# Nanobody substitutions against a bacterial UspA domain-containing protein

Target, a bacterial UspA domain-containing protein: MKSLNKILLNLDAAVESQHALDFAVFLAKNCSATIIAVNIVNKNVVTNLARFSDNSIAEIEVELEENGWRYLYDAEEKAKSQEARIVIIQEYGYPEQALPKLAAEYKVDMIIIGQNPQIRKDVVQGKIAEQLIEHAPCAVLVVN

Starting nanobody, numbered sequentially along the chain: EVQLVESGGGLVQAGGSLRLSCVASGITISGNIVAWYRQPPGNERDWVATIYGGLTFYADSVKGRFTVSRDNAKNTLYLQMNSLEPEDTATYYCWDDLTDIWGQGTLVTVSS

This is the structural model for those sequences.
Amino acid sequence: MKSLNKILLNLDAAVESQHALDFAVFLAKNCSATIIAVNIVNKNVVTNLARFSDNSIAEIEVELEENGWRYLYDAEEKAKSQEARIVIIQEYGYPEQALPKLAAEYKVDMIIIGQNPQIRKDVVQGKIAEQLIEHAPCAVLVVN
Amino acid sequence: EVQLVESGGGLVQAGGSLRLSCVASGITISGNIVAWYRQPPGNERDWVATIYGGLTFYADSVKGRFTVSRDNAKNTLYLQMNSLEPEDTATYYCWDDLTDIWGQGTLVTVSS
């Protein structure tokens, strides 16, 4: 029987990401697992935001990095307050590529993501769960 | 059905303030790039402000006067408009990047 020792949790701006955090904390406590919480500075978001700013791509990246660390620190505080073990990291790239890679690198037993169930499938953000199912080396849990 | 519904428009004198609301249904906008645009009478639609997470971006013509914000619990986007000028007269639309859905618009008229 396979045990649950390490959970990779994706954290972003979406409210579903907070629901995913709550579930990851619950599992980590009850299974004595460690959460590896990652925020991915999403290159698609950087590109789309550049349409609305005179700021350089690099400046937008810095803004998203700082914003992402806020999510990670808030998650660390919540997990520690409930006595769940957590490690926080940040990556740059595309979630559908980065999450399988990180899952393999850390040898996690499960990836947890939040996803809006009404997301359009023809946009990149709507395809992330499908691509994780295809490429992840472990179980994938989607929280809505 | 996915909808964005704007409200809060009206007639206001120059120097006045209005707060616009855009209520989303059928989607959750908390993790999306969402924006306000405006269309002045007889003109094309112009970008006004964008919000993503805690980040906000503004057109030069509204910086310092307008503030975009979001209430995730109410799934609602706001535009606080202060120090209004006649040039701000337009129909204001909210827009969601992920779905490329627009609201029906709310008219703001600023009299001198």
């Amino acid at each position: 029987m396979k045990s649950l020792n390490k959970i990779l949790l994706n954290l972003d701006a979406a409210v579903e990401s907070q629901h995913a955090l709550d579930f990851a904390v619950f599992l980590a406590k009850n299974c004595s697992a460690t959460i590896i919480a990652v925020n991915i500075v999403n290159k698609n978001v950087v590109t789309n935001l550049a349409r609305f700013s005179d700021n350089s791509i690099a400046e937008i990246e810095v803004e998203l990095e700082e914003n992402g660390w806020r999510y990670l620190y808030d998650a660390e505080e919540k997990a520690k307050s409930q006595e769940a073990r957590i490690v926080i990291i940040q990556e740059y790239g595309y979630p559908e590529q980065a999450l399988p890679k990180l899952a393999a690198e850390y040898k996690v037993d499960m990836i947890i993501i939040g996803q809006n169930p009404q997301i359009r499938k023809d946009v990149v953000q709507g395809k992330i769960a499908e691509q994780l199912i295809e490429h992840a080396p472990c179980a994938v849990l989607v929280v809505n | 059905e996915v909808q964005l519904v704007e409200s809060g428009g009206g007639l206001v004198q120059a120097g006045g303030s209005l707060r616009l609301s855009c209520v989303a249904s059928g989607i959750t906008i908390s993790g999306n790039i969402v924006a306000w645009y405006r269309q002045p009478p007889g003109n094309e639609r112009d970008w006004v402000a964008t919000i993503y997470g805690g980040l906000t971006f503004y057109a030069d013509s509204v910086k310092g006067r307008f503030t975009v914000s979001r209430d995730n619990a109410k799934n609602t986007l706001y535009l606080q408009m202060n120090s209004l000028e006649p040039e701000d007269t337009a129909t204001y639309y909210c827009w969601d990047d992920l779905t490329d859905i627009w609201g029906q618009g709310t008219l703001v008229t600023v009299s001198s």

All structures and binding outcomes described here were computed predictions, not measurements.

## Trial 1: p.Phe57Leu

The CDR2 substitution p.Phe57Leu was predicted to bind more tightly than the starting design. Phe57 had rested against the target's Leu49 and Ser53, whereas leucine kept only Leu49. Nearby, binder Leu55 picked up target Ile60, although binder Thr99 let go of target Arg120. The smaller side chain may have let CDR2 settle better against the hydrophobic helical surface. This design became the reference.

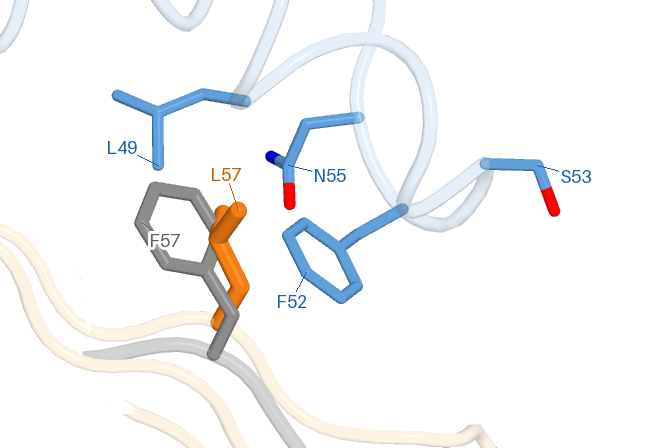
Binder p.Phe57Leu beside target Leu49, Phe52, Ser53 and Asn55, with the old side chain in gray, the new in orange and target residues in blue. Throughout, dashed lines are the polar contacts of just the one model drawn; some don't hold up in repeat predictions, and the text doesn't count them.

## Trial 2: p.Asp97Thr

In CDR3, p.Asp97Thr was predicted to destabilize the complex relative to the reference. Asp97 had formed a hydrogen bond to target Asn48 and a salt bridge with Arg51. Threonine made neither and leaned on target Phe52, which lost its contact with binder Thr50. A new hydrogen bond from framework Trp47 to the Phe52 backbone did not compensate. A short, neutral side chain seemed a poor match for these polar partners.

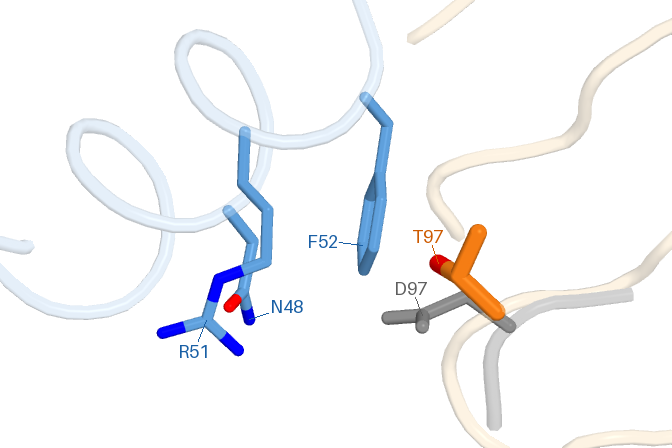
Binder p.Asp97Thr with target Asn48, Arg51 and Phe52.

## Trial 3: p.Gly54Asn, p.Ala59Leu and p.Leu98Phe

Together, p.Gly54Asn, p.Ala59Leu and p.Leu98Phe left predicted binding essentially unchanged. In CDR2, Asn54 only grazed the target's Asn67 and Tyr71, as glycine had, along with Arg70, and position 59 made no lasting contact with either side chain. In CDR3, Phe98 lay against target Gln125, where leucine had met Ile119. The added bulk built little new interface, though opposing effects could have cancelled. The reference was retained.

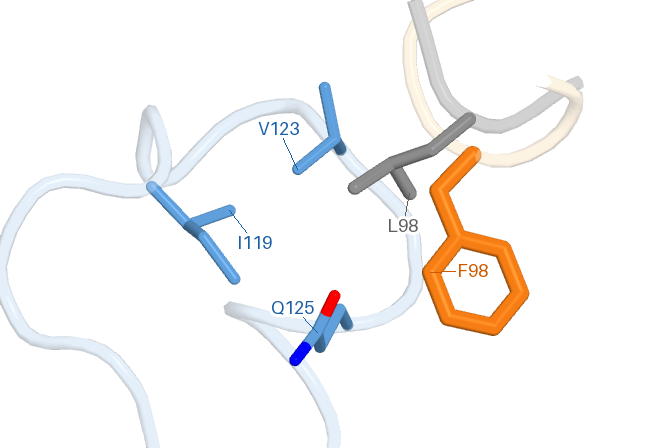
Binder p.Leu98Phe with target Ile119, Val123 and Gln125.

## Trial 4: p.Thr50Trp

With p.Thr50Trp in CDR2, the nanobody was predicted to bind much more weakly. Thr50 had sat against target Phe52. The indole met target Leu49 instead, while binder Tyr52 lost Leu49 and binder Leu55 lost Ile60. The large ring probably took up room that its neighbors needed to reach the target.

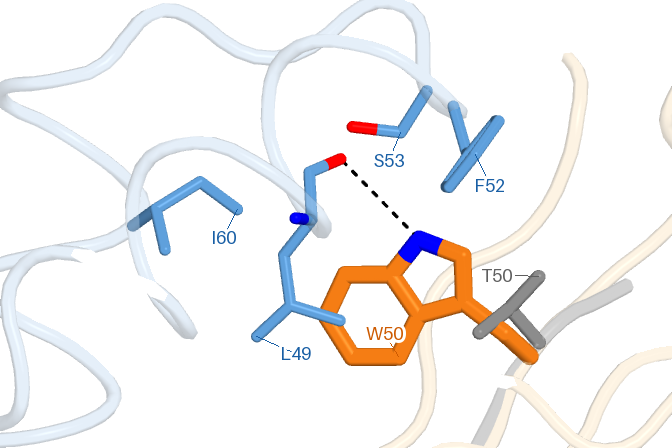
Binder p.Thr50Trp with target Leu49, Phe52, Ser53 and Ile60.

## Trial 5: p.Asp97Glu

Lengthening the CDR3 acid through p.Asp97Glu made no appreciable difference to predicted stability. Glutamate preserved the hydrogen bond to target Asn48 but not the salt bridge with Arg51. Binder Thr99 regained a backbone hydrogen bond to target Arg120, while binder Ile33 and Leu55 slipped off Asn48 and Ile60, respectively. The salt bridge thus appeared dispensable when another polar contact remained. Asp97 stayed in the reference.

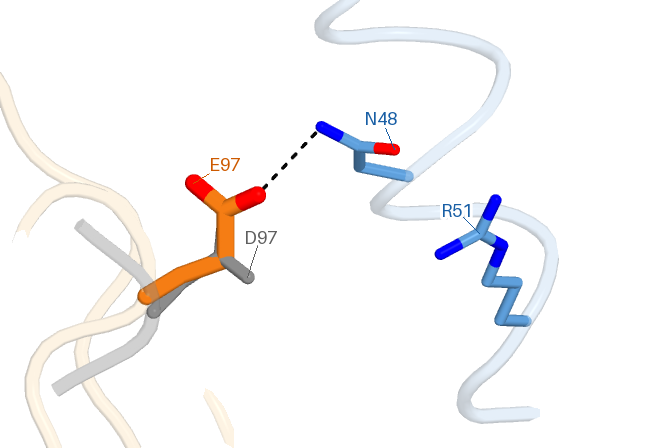
Binder p.Asp97Glu with target Asn48 and Arg51.

## Trial 6: p.Tyr52Val

The substitution p.Tyr52Val was predicted to destabilize the complex severely. The binder's Tyr52, in CDR2, had spanned a hydrophobic patch made of target Ala13, Val45, Leu49 and Leu64. With valine, the nanobody could not be placed reliably, so no new contacts could be assigned. Valine is hydrophobic, but was presumably too short to fill the space the ring had occupied.

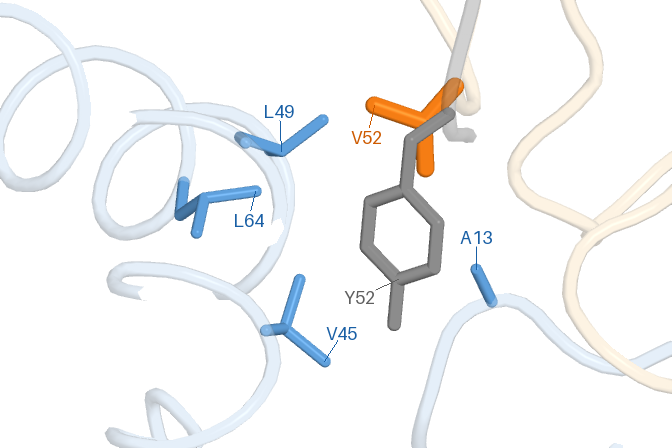
Binder p.Tyr52Val with target Ala13, Val45, Leu49 and Leu64.

## Trial 7: p.Tyr52Asp

Far weaker binding was predicted for p.Tyr52Asp, and the binding orientation was again uncertain. Aspartate removed the ring and would have brought a charge to the same nonpolar patch. Since uncharged valine had also fared badly, the simplest explanation was the loss of tyrosine's broad packing surface.

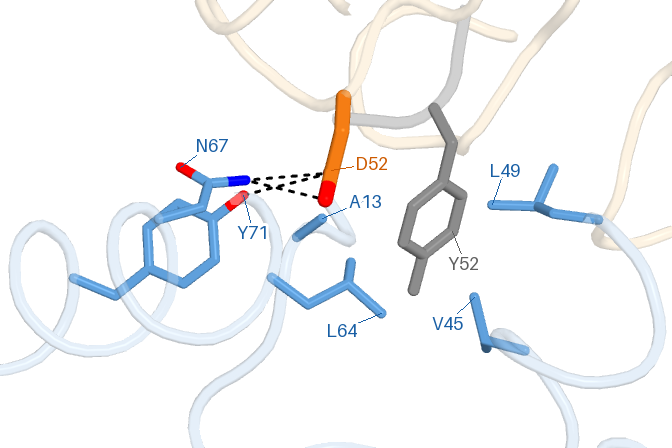
Binder p.Tyr52Asp with target Ala13, Val45, Leu49, Leu64, Asn67 and Tyr71.

## Trial 8: p.Leu55Val

Shortening a CDR2 side chain with p.Leu55Val was predicted to stabilize the complex. Leu55 had touched target Leu49, Ile60, Glu63 and Leu64. Valine kept Glu63 and Leu64 and added Asn67, while binder Leu57 took over Ile60 and the backbone of binder Gly54 formed a hydrogen bond to Asn67. The compact side chain apparently let the turn lie closer to this helix. The design, carrying Val55 and Leu57, became the reference.

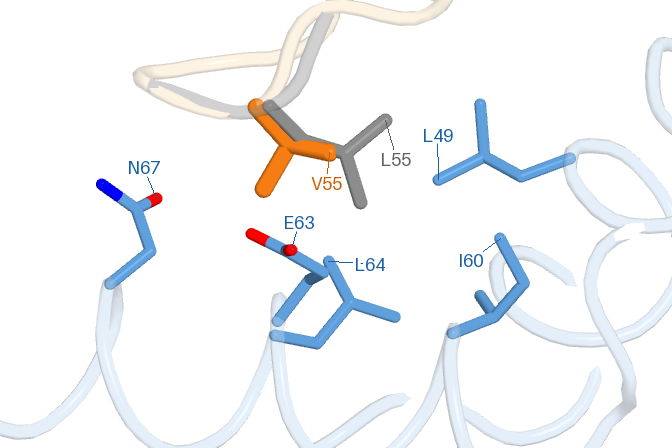
Binder p.Leu55Val with target Leu49, Ile60, Glu63, Leu64 and Asn67.

## Trial 9: p.Ile27Tyr, p.Ser30Trp and p.Val55Ser

The combination of p.Ile27Tyr, p.Ser30Trp and p.Val55Ser was predicted to bind far more weakly. In CDR1, Tyr27 lay against target Gln118, which isoleucine had only brushed. Trp30 still touched target Val15 but lacked serine's hydrogen bond to its backbone. Ser55 exchanged valine's contact with Leu64 for hydrogen bonds to target Glu63 and Asn67. Binder Ile33 also came away from target Leu49 and Phe52. Lost hydrophobic packing may have outweighed the new contacts, but no single substitution could be blamed.

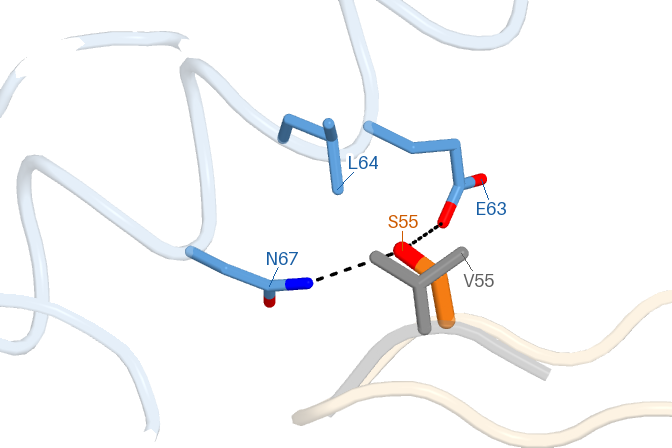
Binder p.Val55Ser with target Glu63, Leu64 and Asn67.

## Trial 10: p.Asp97Glu

Tested now alongside Val55, p.Asp97Glu was predicted to bind about as tightly as the reference. Here Asp97 had held only the salt bridge with target Arg51, which glutamate exchanged for a hydrogen bond to Asn48. Binder Ile33 again lost Asn48. One polar partner seemed about as useful as the other, and the substitution was not adopted.

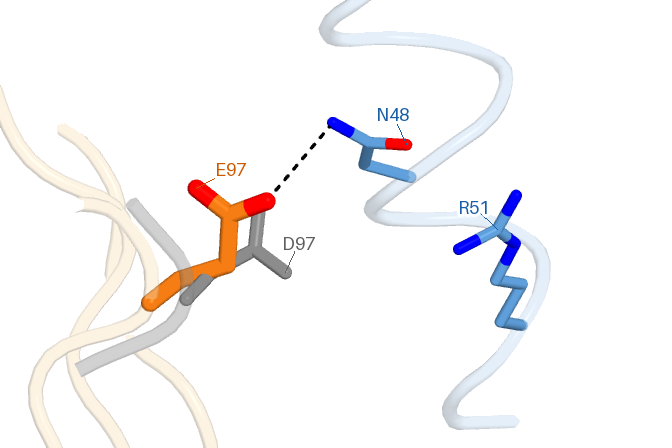
Binder p.Asp97Glu with target Asn48 and Arg51.

## Trial 11: p.Leu57Phe

Restoring the original residue with p.Leu57Phe was predicted to destabilize the complex. Phenylalanine kept leucine's contacts with target Leu49 and Ile60 and extended to Asn55 and Glu63, so lost contacts could not explain the result. Leucine had now been preferred in both backgrounds, perhaps because it fitted this surface more comfortably than a rigid ring.

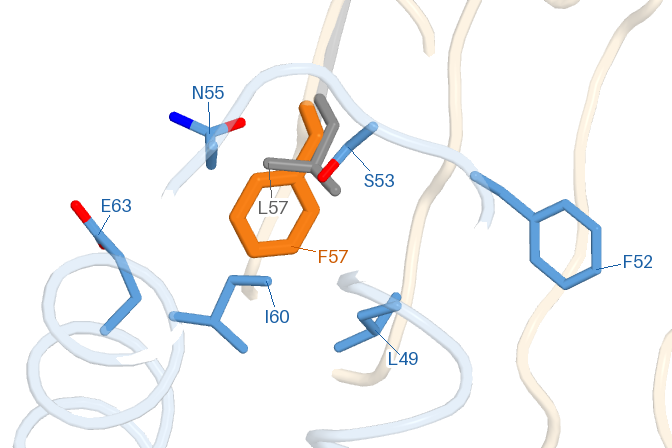
Binder p.Leu57Phe with target Leu49, Phe52, Ser53, Asn55, Ile60 and Glu63.

## Trial 12: p.Thr50Tyr

A large loss of predicted stability followed p.Thr50Tyr. Tyrosine gave up threonine's contact with target Phe52 for Leu49 and Ser53. Binder Ile33 lost Phe52 as well, and binder Tyr52 was parted from Leu49, just as it had been with tryptophan. The shared pattern suggested that an aromatic ring at position 50 crowded the center of the interface.

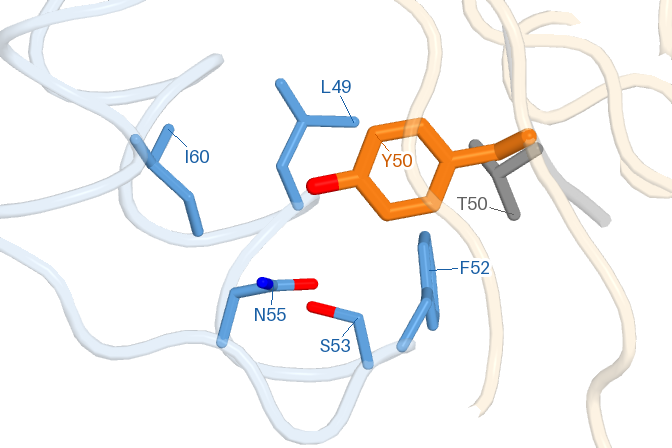
Binder p.Thr50Tyr with target Leu49, Phe52, Ser53, Asn55 and Ile60.

## Trial 13: p.Gly53Ile

Adding a side chain in CDR2 through p.Gly53Ile was predicted to weaken binding greatly. Gly53 had only skimmed target Ala13, Asn67 and Tyr71, and isoleucine pressed against them. However, binder Tyr52 lost Ala13, and binder Ser30 lost both its packing and its hydrogen bond at target Val15. The isoleucine probably acted as a wedge, holding the nanobody away from this end of the site.

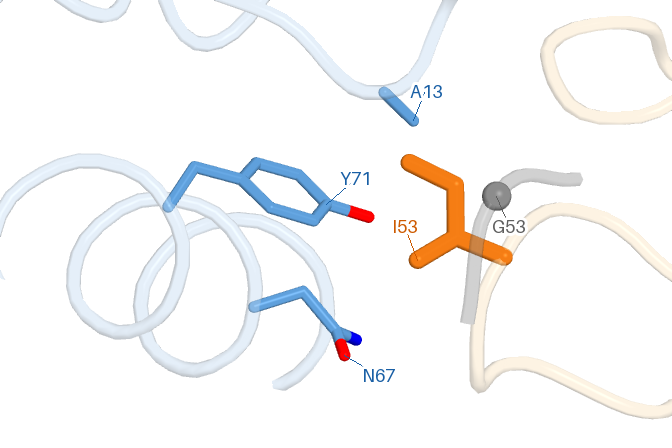
Binder p.Gly53Ile with target Ala13, Asn67 and Tyr71.

## Trial 14: p.Gly54Thr

The p.Gly54Thr variant was predicted to bind more weakly. Threonine retained glycine's backbone hydrogen bond to target Asn67 and added side-chain hydrogen bonds to Asn67 and Arg70. Meanwhile, binder Val55, Leu57 and Leu98 lost their packing against Asn67, Ile60 and Val123, respectively. Asparagine had been tolerated here in a combined trial, so the difficulty may have been threonine's β-branch, which often suits tight turns poorly.

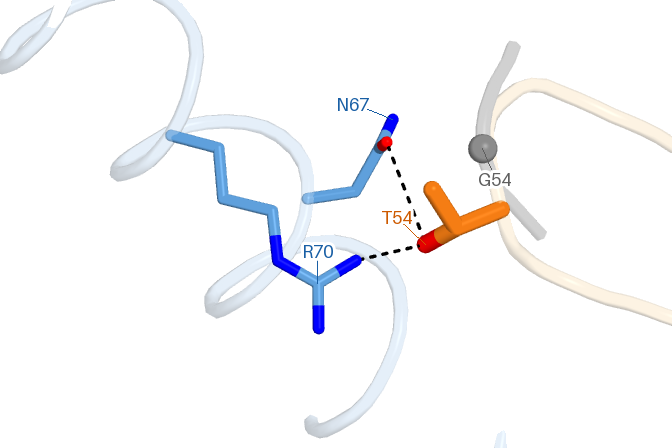
Binder p.Gly54Thr with target Asn67 and Arg70.

## Trial 15: p.Ser30Asp

In CDR1, p.Ser30Asp was predicted to be strongly destabilizing. Ser30 had nestled against target Val15 and hydrogen-bonded to its backbone, whereas aspartate made only glancing contact. Losing the small hydroxyl that fitted this spot was the likely cause, and the negative charge may also have been unwelcome near target Glu16.

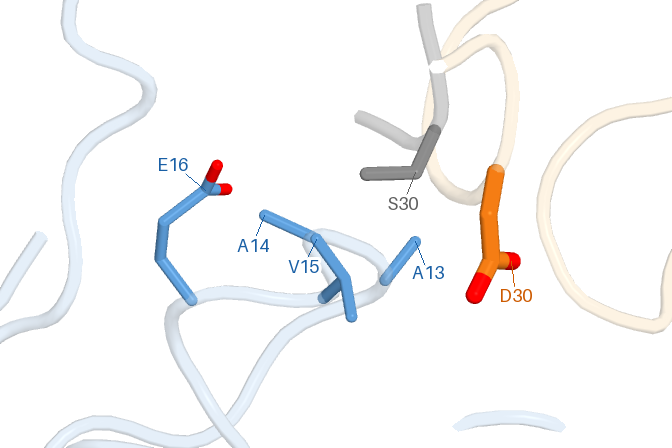
Binder p.Ser30Asp with target Ala13, Ala14, Val15 and Glu16.

## Trial 16: p.Thr50Ile, p.Asp97Glu and p.Thr99Asn

Introduced together, p.Thr50Ile, p.Asp97Glu and p.Thr99Asn were predicted to stabilize the complex. Ile50 kept threonine's contact with target Phe52 and added Ser53. Glu97 traded the Arg51 salt bridge for a hydrogen bond to Asn48 and also lay against Phe52. Asn99 lightly touched target Arg120, where threonine had made no persistent contact. Hydrogen bonds appeared from binder Thr28 to Gln118 and from the binder's Leu98 backbone to Arg120, although binder Ile33 lost Asn48 and Trp47 lost Phe52.

Isoleucine plausibly offered more nonpolar surface without the crowding of a ring. Still, only Glu97 had been tested alone, with no clear effect, so the gain belonged to the set. All three substitutions entered the reference.

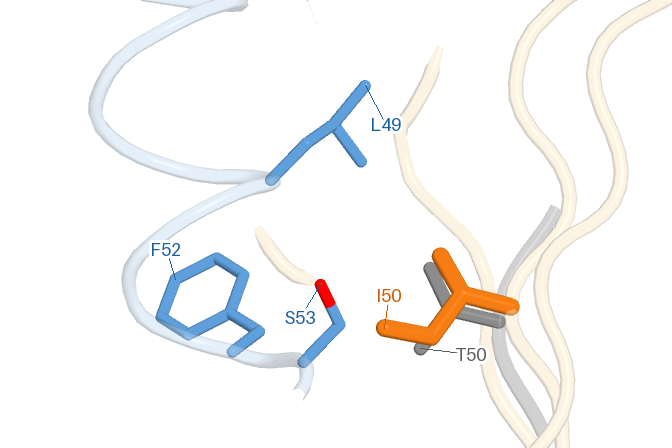
Binder p.Thr50Ile with target Leu49, Phe52 and Ser53.

## Trial 17: p.Gly53Ile

On the updated reference, p.Gly53Ile was again predicted to bind much more weakly. Isoleucine met target Asp12, Ala13 and Tyr71, replacing glycine's faint contacts. As before, binder Ser30 was separated from Val15 and binder Tyr52 from Ala13. The repeated losses supported the idea that this position had too little room for a bulky side chain.

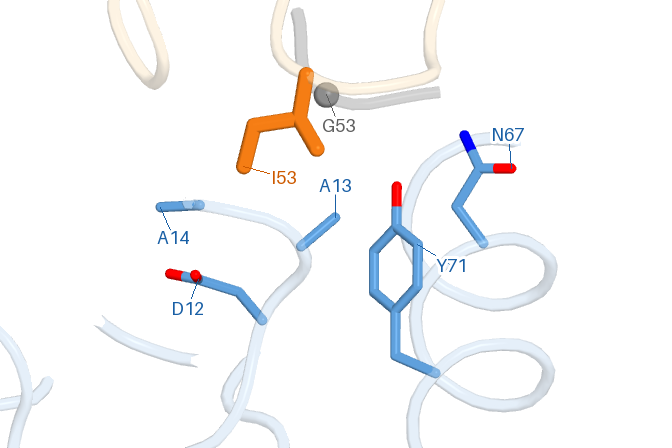
Binder p.Gly53Ile with target Asp12, Ala13, Ala14, Asn67 and Tyr71.

## The final design and what the target favored

The best design was the reference from trial 16, carrying p.Thr50Ile, p.Leu55Val, p.Phe57Leu, p.Asp97Glu and p.Thr99Asn. Its interface was modelled with confidence, and it was predicted to bind far more tightly than the starting nanobody.

Final sequence: EVQLVESGGGLVQAGGSLRLSCVASGITISGNIVAWYRQPPGNERDWVAIIYGGVTLYADSVKGRFTVSRDNAKNTLYLQMNSLEPEDTATYYCWDELNDIWGQGTLVTVSS

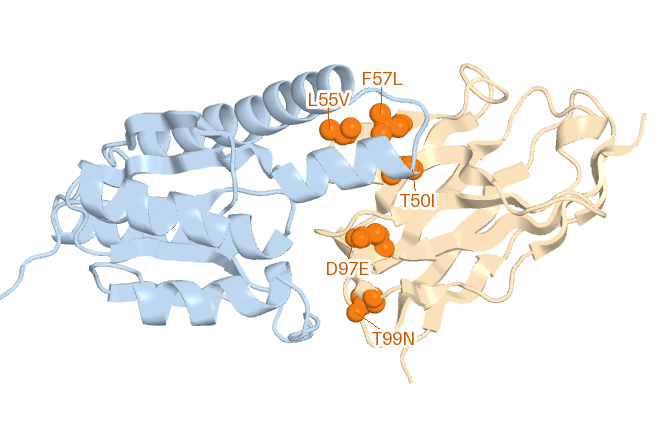
The final complex, with the target in pale blue, the binder in pale orange and side chains that differ from the start as orange spheres.

The predictions favored a closely fitted hydrophobic center. Binder Tyr52 supplied a large ring over target Ala13, Val45, Leu49 and Leu64, while Ile33, Ile50, Trp95 and Glu97 gathered around target Phe52. Moderate aliphatic side chains suited the rest of CDR2, with Val55 against target Glu63, Leu64 and Asn67, and Leu57 against Leu49 and Ile60.

Around that center, the predictions favored a small hydroxyl at binder position 30 for the target's Val15 backbone, and glycines at 53 and 54, the latter bonding to Asn67. Either acid served at position 97, facing target Asn48 or Arg51. Binder Leu98 covered target Ile119, Val123 and Gln125, although its individual contribution was not tested.

The changes to avoid, by these predictions, were aromatic rings at binder positions 50 and 57, small replacements for Tyr52, bulk at 53, threonine at 54 or 97, and aspartate at 30. Extra contacts at a substituted residue were generally a poor bargain when they cost its neighbors their hold on the target.